# Side-chain edits in a minibinder against a PD(D/E)XK endonuclease domain

The target is a bacterial PD(D/E)XK endonuclease domain-containing protein.

Target sequence: MGNIGLYYVSYRLSQLGWNVMPTARNAKGIDLIAYSLEGPSYVGIQVKSLSKRNAVPLGTNLNKITGDYWVIVYRVVDNPVAFVMTPNEVKQLATRTERSNRVSYWLEPKHYDVDQFRGVWCRIKAQ

Starting binder sequence: LLSIREKIKKLIDRFLDYVFGDDPKKYKKIFYKKIDKVFKKGSKNPREIFIKLIKLVEKFLQQ

Predicted starting complex, target first:
């Protein structure tokens, strides 16, 4: 389950001065809103939590990948490592597979577990 | 174009889309009624309106 990942991401964003609130938890995929009262400004964040360094399932329709940022956290229970990406980067790096006439998309560790994204919380900026 | 009211409406629309995703239309009606009261009282400060919006949404999500 991804609750631990949501608290971890909220903790790290709070350390940087963001206010963080949950969403109504629906199928649209945004899990957290980070906001600043100074602007005002906010960004929508989707969080993907993994117990191990695995591929992230992206579903069958890349157009459902929305929001402003995508954060992947693996080893979420004991030694979390986070990767800060955008929806566009996730879609660009997605791997397409087809099994029994069914198409699915995945984001493989070799594409997300890189220095560009690893622990780079400062990528998250308000517009 | 220009209206302060229209700029604030876009800010609110996007925010409510993020919070309520699947069915934002119902919630937009509810929250716009409350926010319009702020406009009628003369406040055009986006920060004040956003703070009120945040408080209203947080209260709603806690019930």
């Amino acid at each position: 389950m991804g609750n631990i990942g949501l608290y971890y991401v909220s903790y790290r964003l709070s350390q940087l001065g963001w206010n963080v609130m949950p969403t109504a938890r629906n199928a649209k995929g945004i899990d957290l809103i980070a906001y600043s009262l100074e602007g005002p400004s906010y960004v929508g964040i989707q969080v993907k939590s993994l117990s191990k360094r695995n591929a992230v399932p992206l579903g069958t329709n890349l157009n459902k990948i929305t929001g402003d940022y995508w954060v992947i956290v693996y080893r979420v229970v004991d030694n979390p490592v986070a990767f800060v990406m955008t929806p566009n980067e996730v879609k660009q790096l997605a791997t397409r597979t087809e099994r029994s006439n069914r198409v699915s998309y995945w984001l493989e560790p070799k594409h997300y577990d890189v220095d560009q994204f690893r622990g780079v919380w400062c990528r998250i900026k308000a517009q | 174009l220009l209206s302060i009211r229209e700029k604030i409406k876009k800010l609110i629309d996007r925010f409510l889309d993020y919070v309520f995703g699947d069915d934002p239309k119902k919630y937009k009606k509810i929250f716009y009624k409350k926010i319009d009261k702020v406009f009628k009282k003369g406040s055009k400060n986006p920060r004040e309106i956003f703070i009120k919006l945040i408080k209203l949404v947080e209260k709603f999500l806690q019930q």

All structures and binding outcomes described here are computed predictions, and none has been measured.

The first variant changes Arg14 to His in the binder's first helix and is likely a far poorer binder than the starting design. Arginine lies against the target's Tyr42 and forms a salt bridge with its Asp68. Histidine stays against Tyr42 and hydrogen bonds to it, but the salt bridge is gone, probably because histidine is shorter and mostly uncharged. The starting sequence remains the working design.

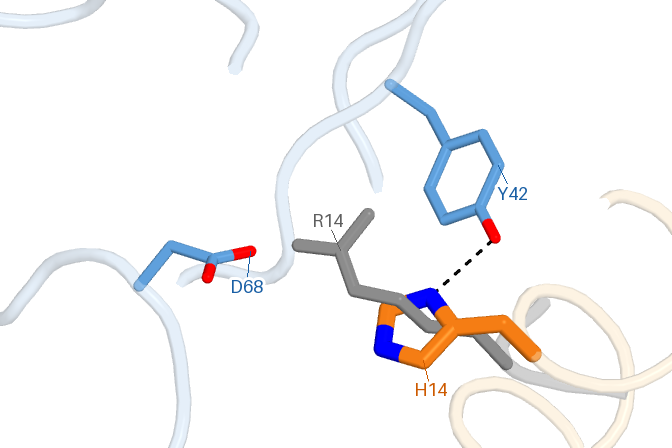
Binder Arg14 to His, with the old side chain in gray, the new one in orange, and target Tyr42 and Asp68 in blue. Each close-up shows one of several predicted models, with close polar atoms joined by dashes; some don't hold up in repeat predictions, and the text doesn't count them.

The predicted effect of Arg47 to Lys, in the binder's third helix, is to strengthen binding. Arginine donates a hydrogen bond to the backbone of target Leu37, whereas lysine only grazes the target's Leu37, Glu38 and Pro40. Binder Tyr18 also loses contact with target Val43, so the contacts do not explain the gain. Lys47 enters the working design.

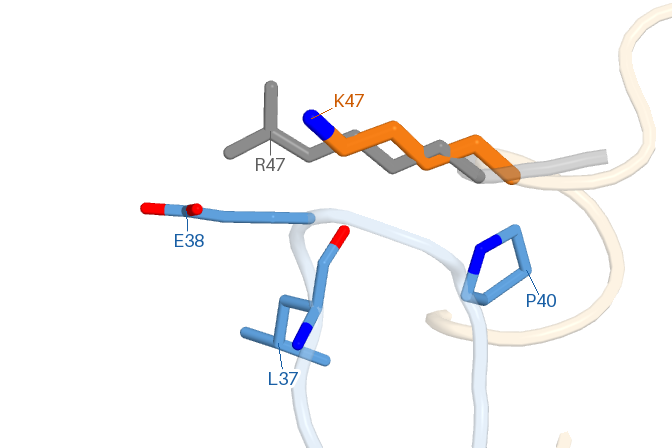
Binder Arg47 to Lys, with target Leu37, Glu38 and Pro40.

Grafting Arg14 to Met onto the working design greatly loosens its predicted grip on the target. The variant cannot be placed reliably, so its contacts are unknown. Methionine is long and flexible but cannot form a salt bridge with target Asp68, which suggests that reach without charge is insufficient.

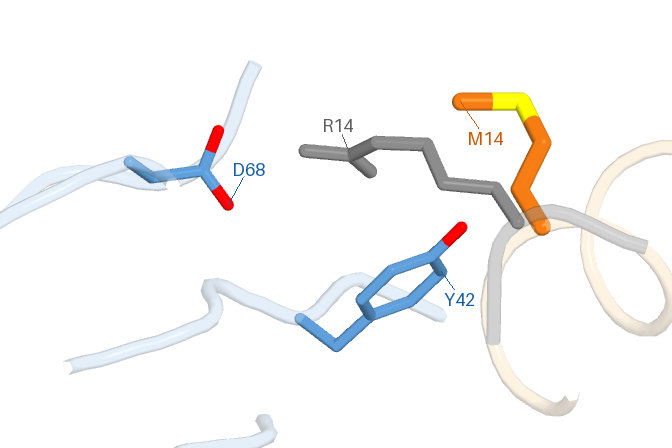
Binder Arg14 to Met, with target Tyr42 and Asp68.

With Ile51 to Leu in its third helix, the binder is likely on par with the working design. Both side chains rest against target Leu37, and this nonpolar contact seems indifferent to where the chain branches. The working design keeps Ile51.

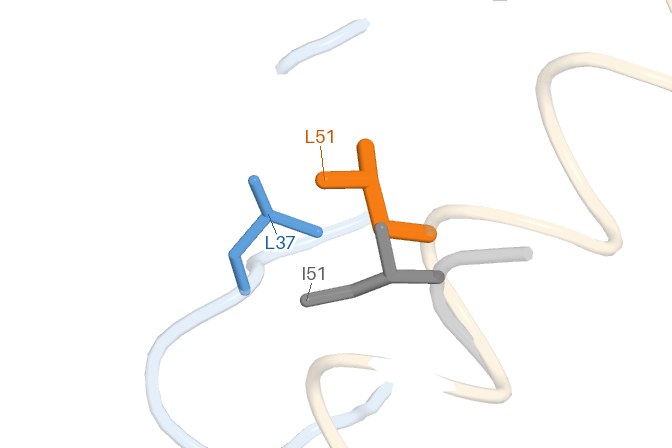
Binder Ile51 to Leu, with target Leu37.

Changing Tyr18 to Leu, in the binder's first helix, is predicted to weaken binding sharply. Tyrosine spreads across the target's Ile30, Ile33, Tyr42, Gly44, Gly67 and Asp68, and hydrogen bonds to Asp68. Leucine reaches only Ile33, Tyr42 and Gly44 and has no hydroxyl. The smaller footprint and missing bond probably outweigh a contact gained between binder Val57 and target Met21.

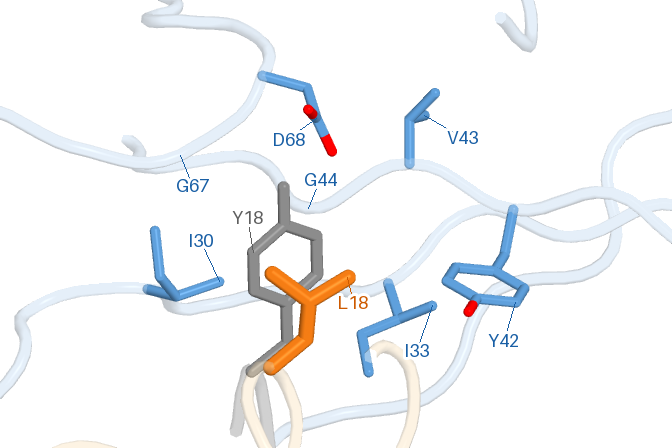
Binder Tyr18 to Leu, with target residues including Ile30, Ile33, Tyr42 and Asp68.

Introducing Val19 to Ser into the working design loosens its modelled hold. Either residue makes the same backbone-to-backbone hydrogen bond with target Ala24, so the contacts leave the loss unexplained. A polar side chain may be less suited to this end of the first helix.

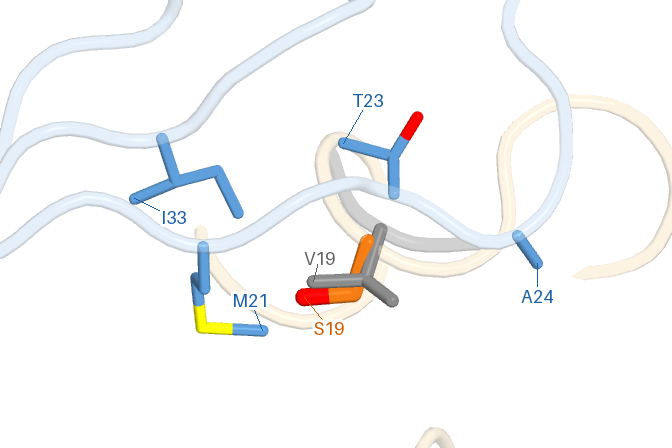
Binder Val19 to Ser, with target Met21, Thr23, Ala24 and Ile33.

Phe15 to Ala, also in the first helix, likely gives a much poorer binder than the working design. Phenylalanine sits against the target's Met21, Ile33 and Tyr42, and its backbone hydrogen bonds to Tyr42. With alanine, no dependable bound arrangement emerges. A methyl group presumably covers too little of this hydrophobic patch on the target's strands.

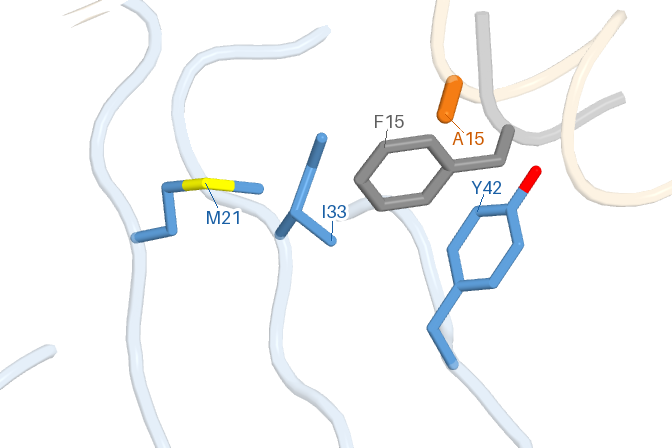
Binder Phe15 to Ala, with target Met21, Ile33 and Tyr42.

The expected effect of Arg14 to Gln in the binder is much weaker binding. Glutamine makes only glancing contact with target Tyr42 and loses the salt bridge to target Asp68, although binder Tyr18 regains contact with target Val43. Together with histidine and methionine, this suggests that the position needs both length and positive charge.

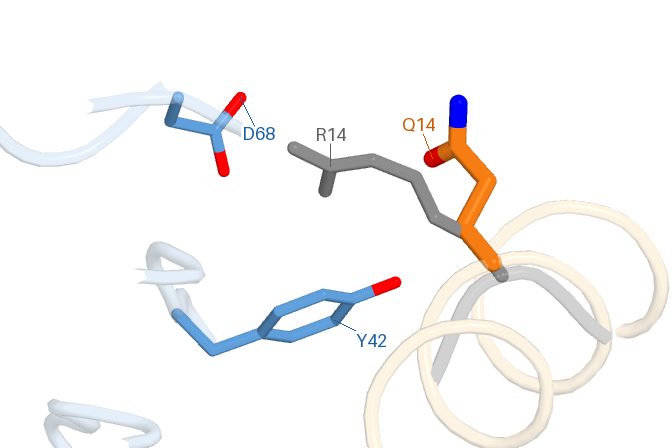
Binder Arg14 to Gln, with target Tyr42 and Asp68.

Putting Phe50 to Tyr into the working design's third helix severely loosens its predicted grip. Phenylalanine lies against target Pro40 and Tyr42, while the tyrosine variant has no trustworthy placement. The only added group is a hydroxyl, which may be hard to fit or costly to bury here.

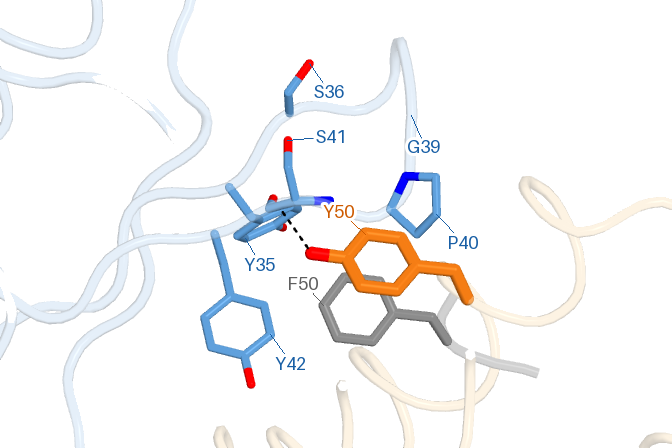
Binder Phe50 to Tyr, with target residues including Tyr35, Pro40 and Tyr42.

Val19 to Ala likely makes a better binder than the working design. The backbone hydrogen bond to target Ala24 persists, and the backbones of binder Phe20 and Asp22 gain hydrogen bonds to target Asn26. Meanwhile binder Phe20 leaves target Ala24, and binder Ile51 eases away from target Leu37. Alanine is small, nonpolar and more favorable to a helix than valine or serine, so it may let the helix end and the following loop settle against the target's loop. Ala19 joins Lys47 in the working design.

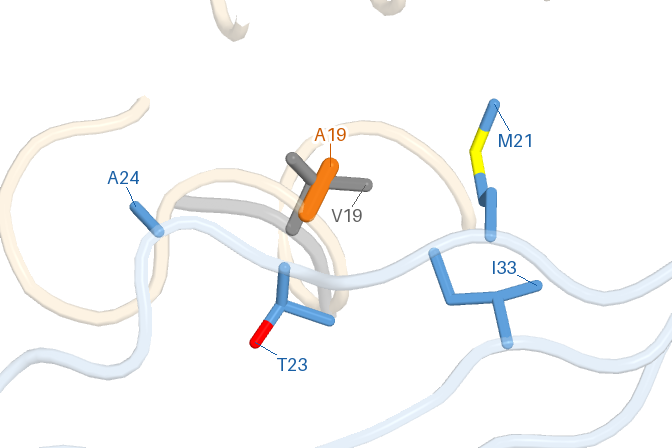
Binder Val19 to Ala, with target Met21, Thr23, Ala24 and Ile33.

Changing Leu61 to Val, near the end of the binder's third helix, is computed to weaken binding. Both residues touch target Thr23 and Ala24, but the backbone bonds from binder Phe20 and Asp22 to target Asn26 disappear, and Phe20 returns to target Ala24. The shorter, beta-branched valine may alter how this whole target loop meets the binder.

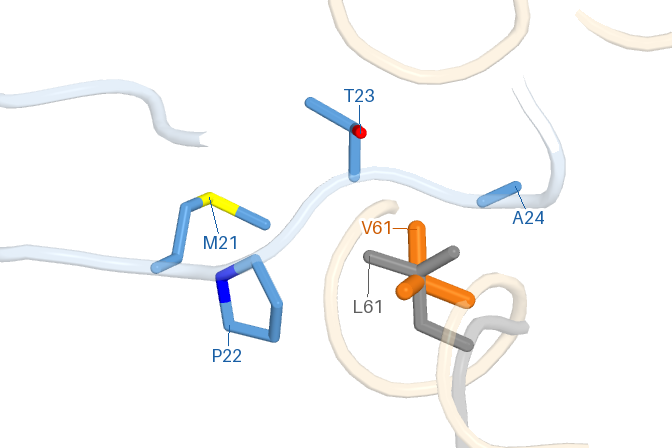
Binder Leu61 to Val, with target Met21, Pro22, Thr23 and Ala24.

Grafting Tyr18 to Val onto the working design greatly loosens its expected hold. The modelled complex is too uncertain to show new contacts. Like leucine, valine lacks the broad ring and the hydroxyl, so it probably can neither span the surface from target Ile30 to target Asp68 nor replace the hydrogen bond.

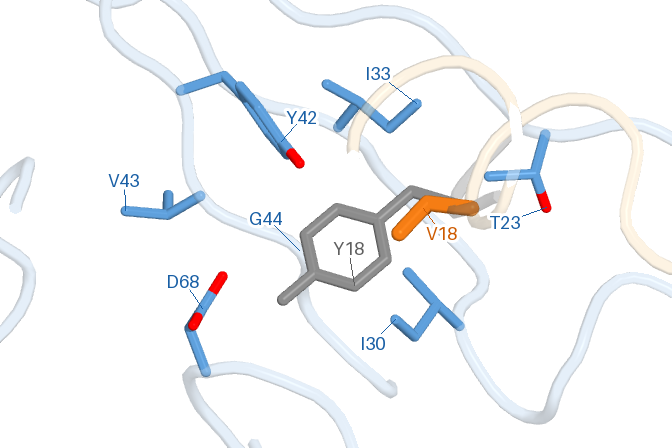
Binder Tyr18 to Val, with target residues including Ile30, Ile33, Tyr42 and Asp68.

With Ile51 to Ala, the binder is likely poorer than the working design. Isoleucine now only brushes target Leu37, as does alanine, so the direct contact explains little. Elsewhere, binder Asp22 loses its backbone bond to target Asn26, and binder Leu61 gains contact with target Met21. Since leucine is tolerated in an earlier variant, nonpolar bulk here may support the interface indirectly.

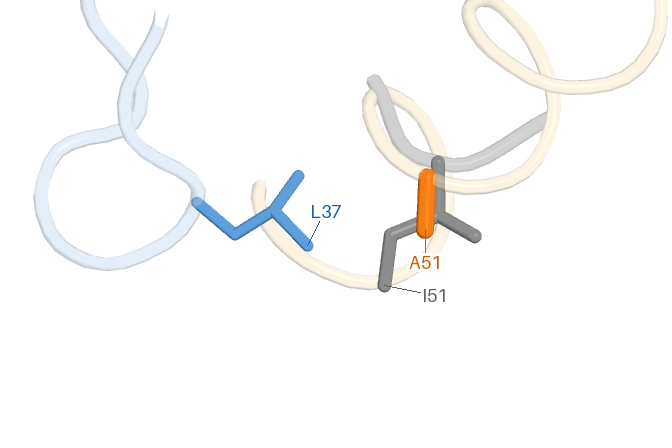
Binder Ile51 to Ala, with target Leu37.

Changing Lys25 to Glu, in the binder's second helix, is predicted to leave binding about as it is. Neither residue has a lasting contact with the target, which probably explains why reversing the charge matters so little. The working design keeps Lys25.

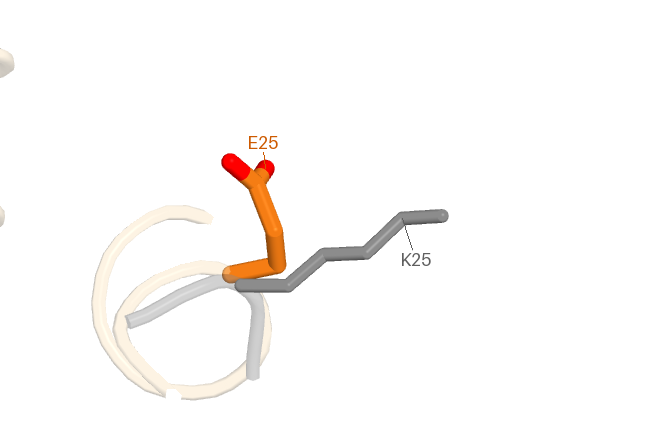
Binder Lys25 to Glu, with no target residue near enough to be drawn.

Introducing Phe15 to Gln into the working design sharply loosens its computed grip. Phenylalanine covers target Met21, Ile33 and Tyr42, whereas the glutamine variant finds no well-defined position on the target. Glutamine has more bulk than alanine yet also fares badly, suggesting that this patch needs a partner that is both large and nonpolar.

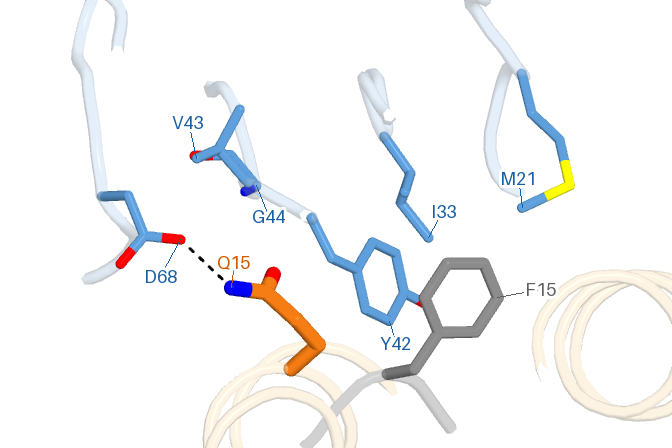
Binder Phe15 to Gln, with target residues including Met21, Ile33 and Tyr42.

Phe50 to Ala likely yields a far poorer binder than the working design. The ring nestles among target Tyr35, Leu37, Pro40 and Tyr42, of which alanine keeps only Pro40. Binder Lys47 shifts from target Leu37 to Glu38, bonding to its backbone, and binder Ile51 closes on Leu37. These adjustments apparently cannot offset the missing ring, and the backbone bonds from binder Phe20 and Asp22 to target Asn26 are lost too.

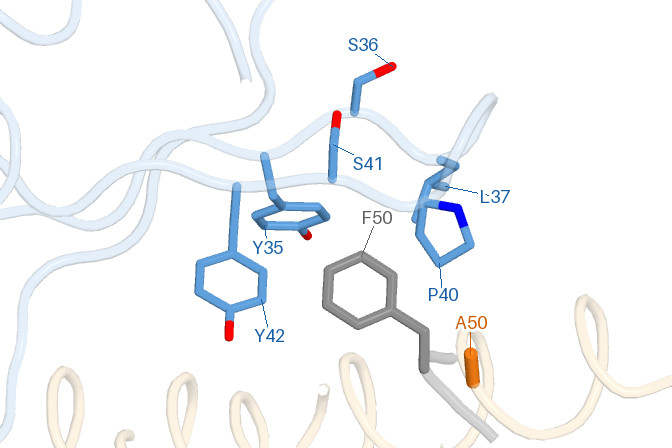
Binder Phe50 to Ala, with target residues including Tyr35, Leu37, Pro40 and Tyr42.

The predicted effect of Phe50 to Trp in the binder is to weaken binding greatly. Tryptophan touches target Leu37, Gly39, Pro40 and Tyr42 and hydrogen bonds to the target backbone at Ser36 and Gly39. The binder's Leu11, Arg14 and Lys47 also gain interactions with the target's Pro40, Tyr42 and Glu38, respectively. However, the ring loses target Tyr35, and binder Phe20 and Asp22 again lose their backbone bonds to target Asn26. Taken with tyrosine and alanine, this suggests a site closely matched to phenylalanine, where extra hydrogen bonds do not repay an altered fit.

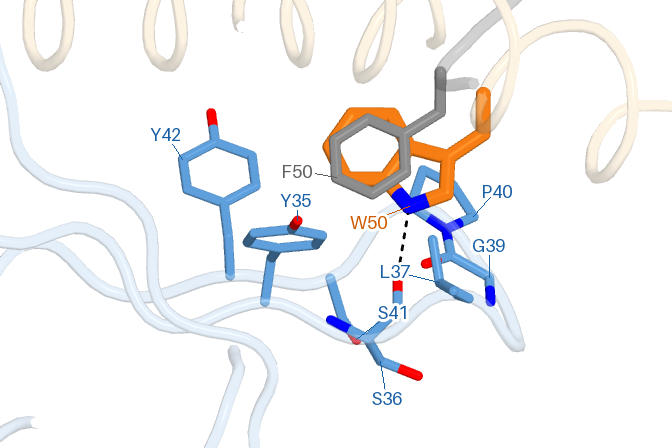
Binder Phe50 to Trp, with target residues including Tyr35, Ser36, Gly39 and Tyr42.

The best design overall carries Arg47 to Lys and Val19 to Ala. It is predicted to bind far better than the starting design, and its interface is modelled with confidence.

Final binder sequence: LLSIREKIKKLIDRFLDYAFGDDPKKYKKIFYKKIDKVFKKGSKNPKEIFIKLIKLVEKFLQQ

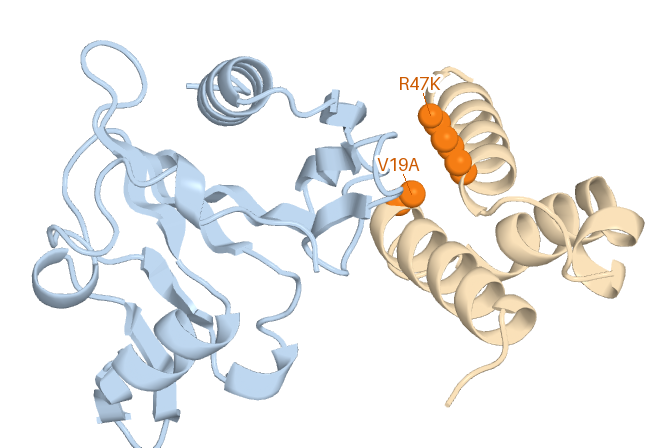
The final complex, with the target in pale blue, the binder in pale orange, and binder Ala19 and Lys47 as orange spheres.

The predictions favor a binder that surrounds the target's Tyr42 and engages its Asp68, with binder positions 14, 15, 18 and 50 carrying the interface. Position 14 calls for arginine's long, positive side chain, and position 18 for tyrosine's broad ring and hydroxyl, both reaching target Asp68. Position 15 needs a large nonpolar group, such as phenylalanine, over target Met21 and Ile33. Position 50 favors phenylalanine over both alanine and the larger aromatic residues.

Around this core, the predictions favor alanine at binder position 19, with the nearby backbone bonded to target Asn26, along with lysine at 47, isoleucine or leucine at 51, and leucine over valine at 61. Lysine and glutamate serve about equally at 25. The binder edits to avoid are those that remove the charge at 14, take away the rings at 15, 18 or 50, enlarge the ring at 50, put serine at 19, or trim 51 to alanine.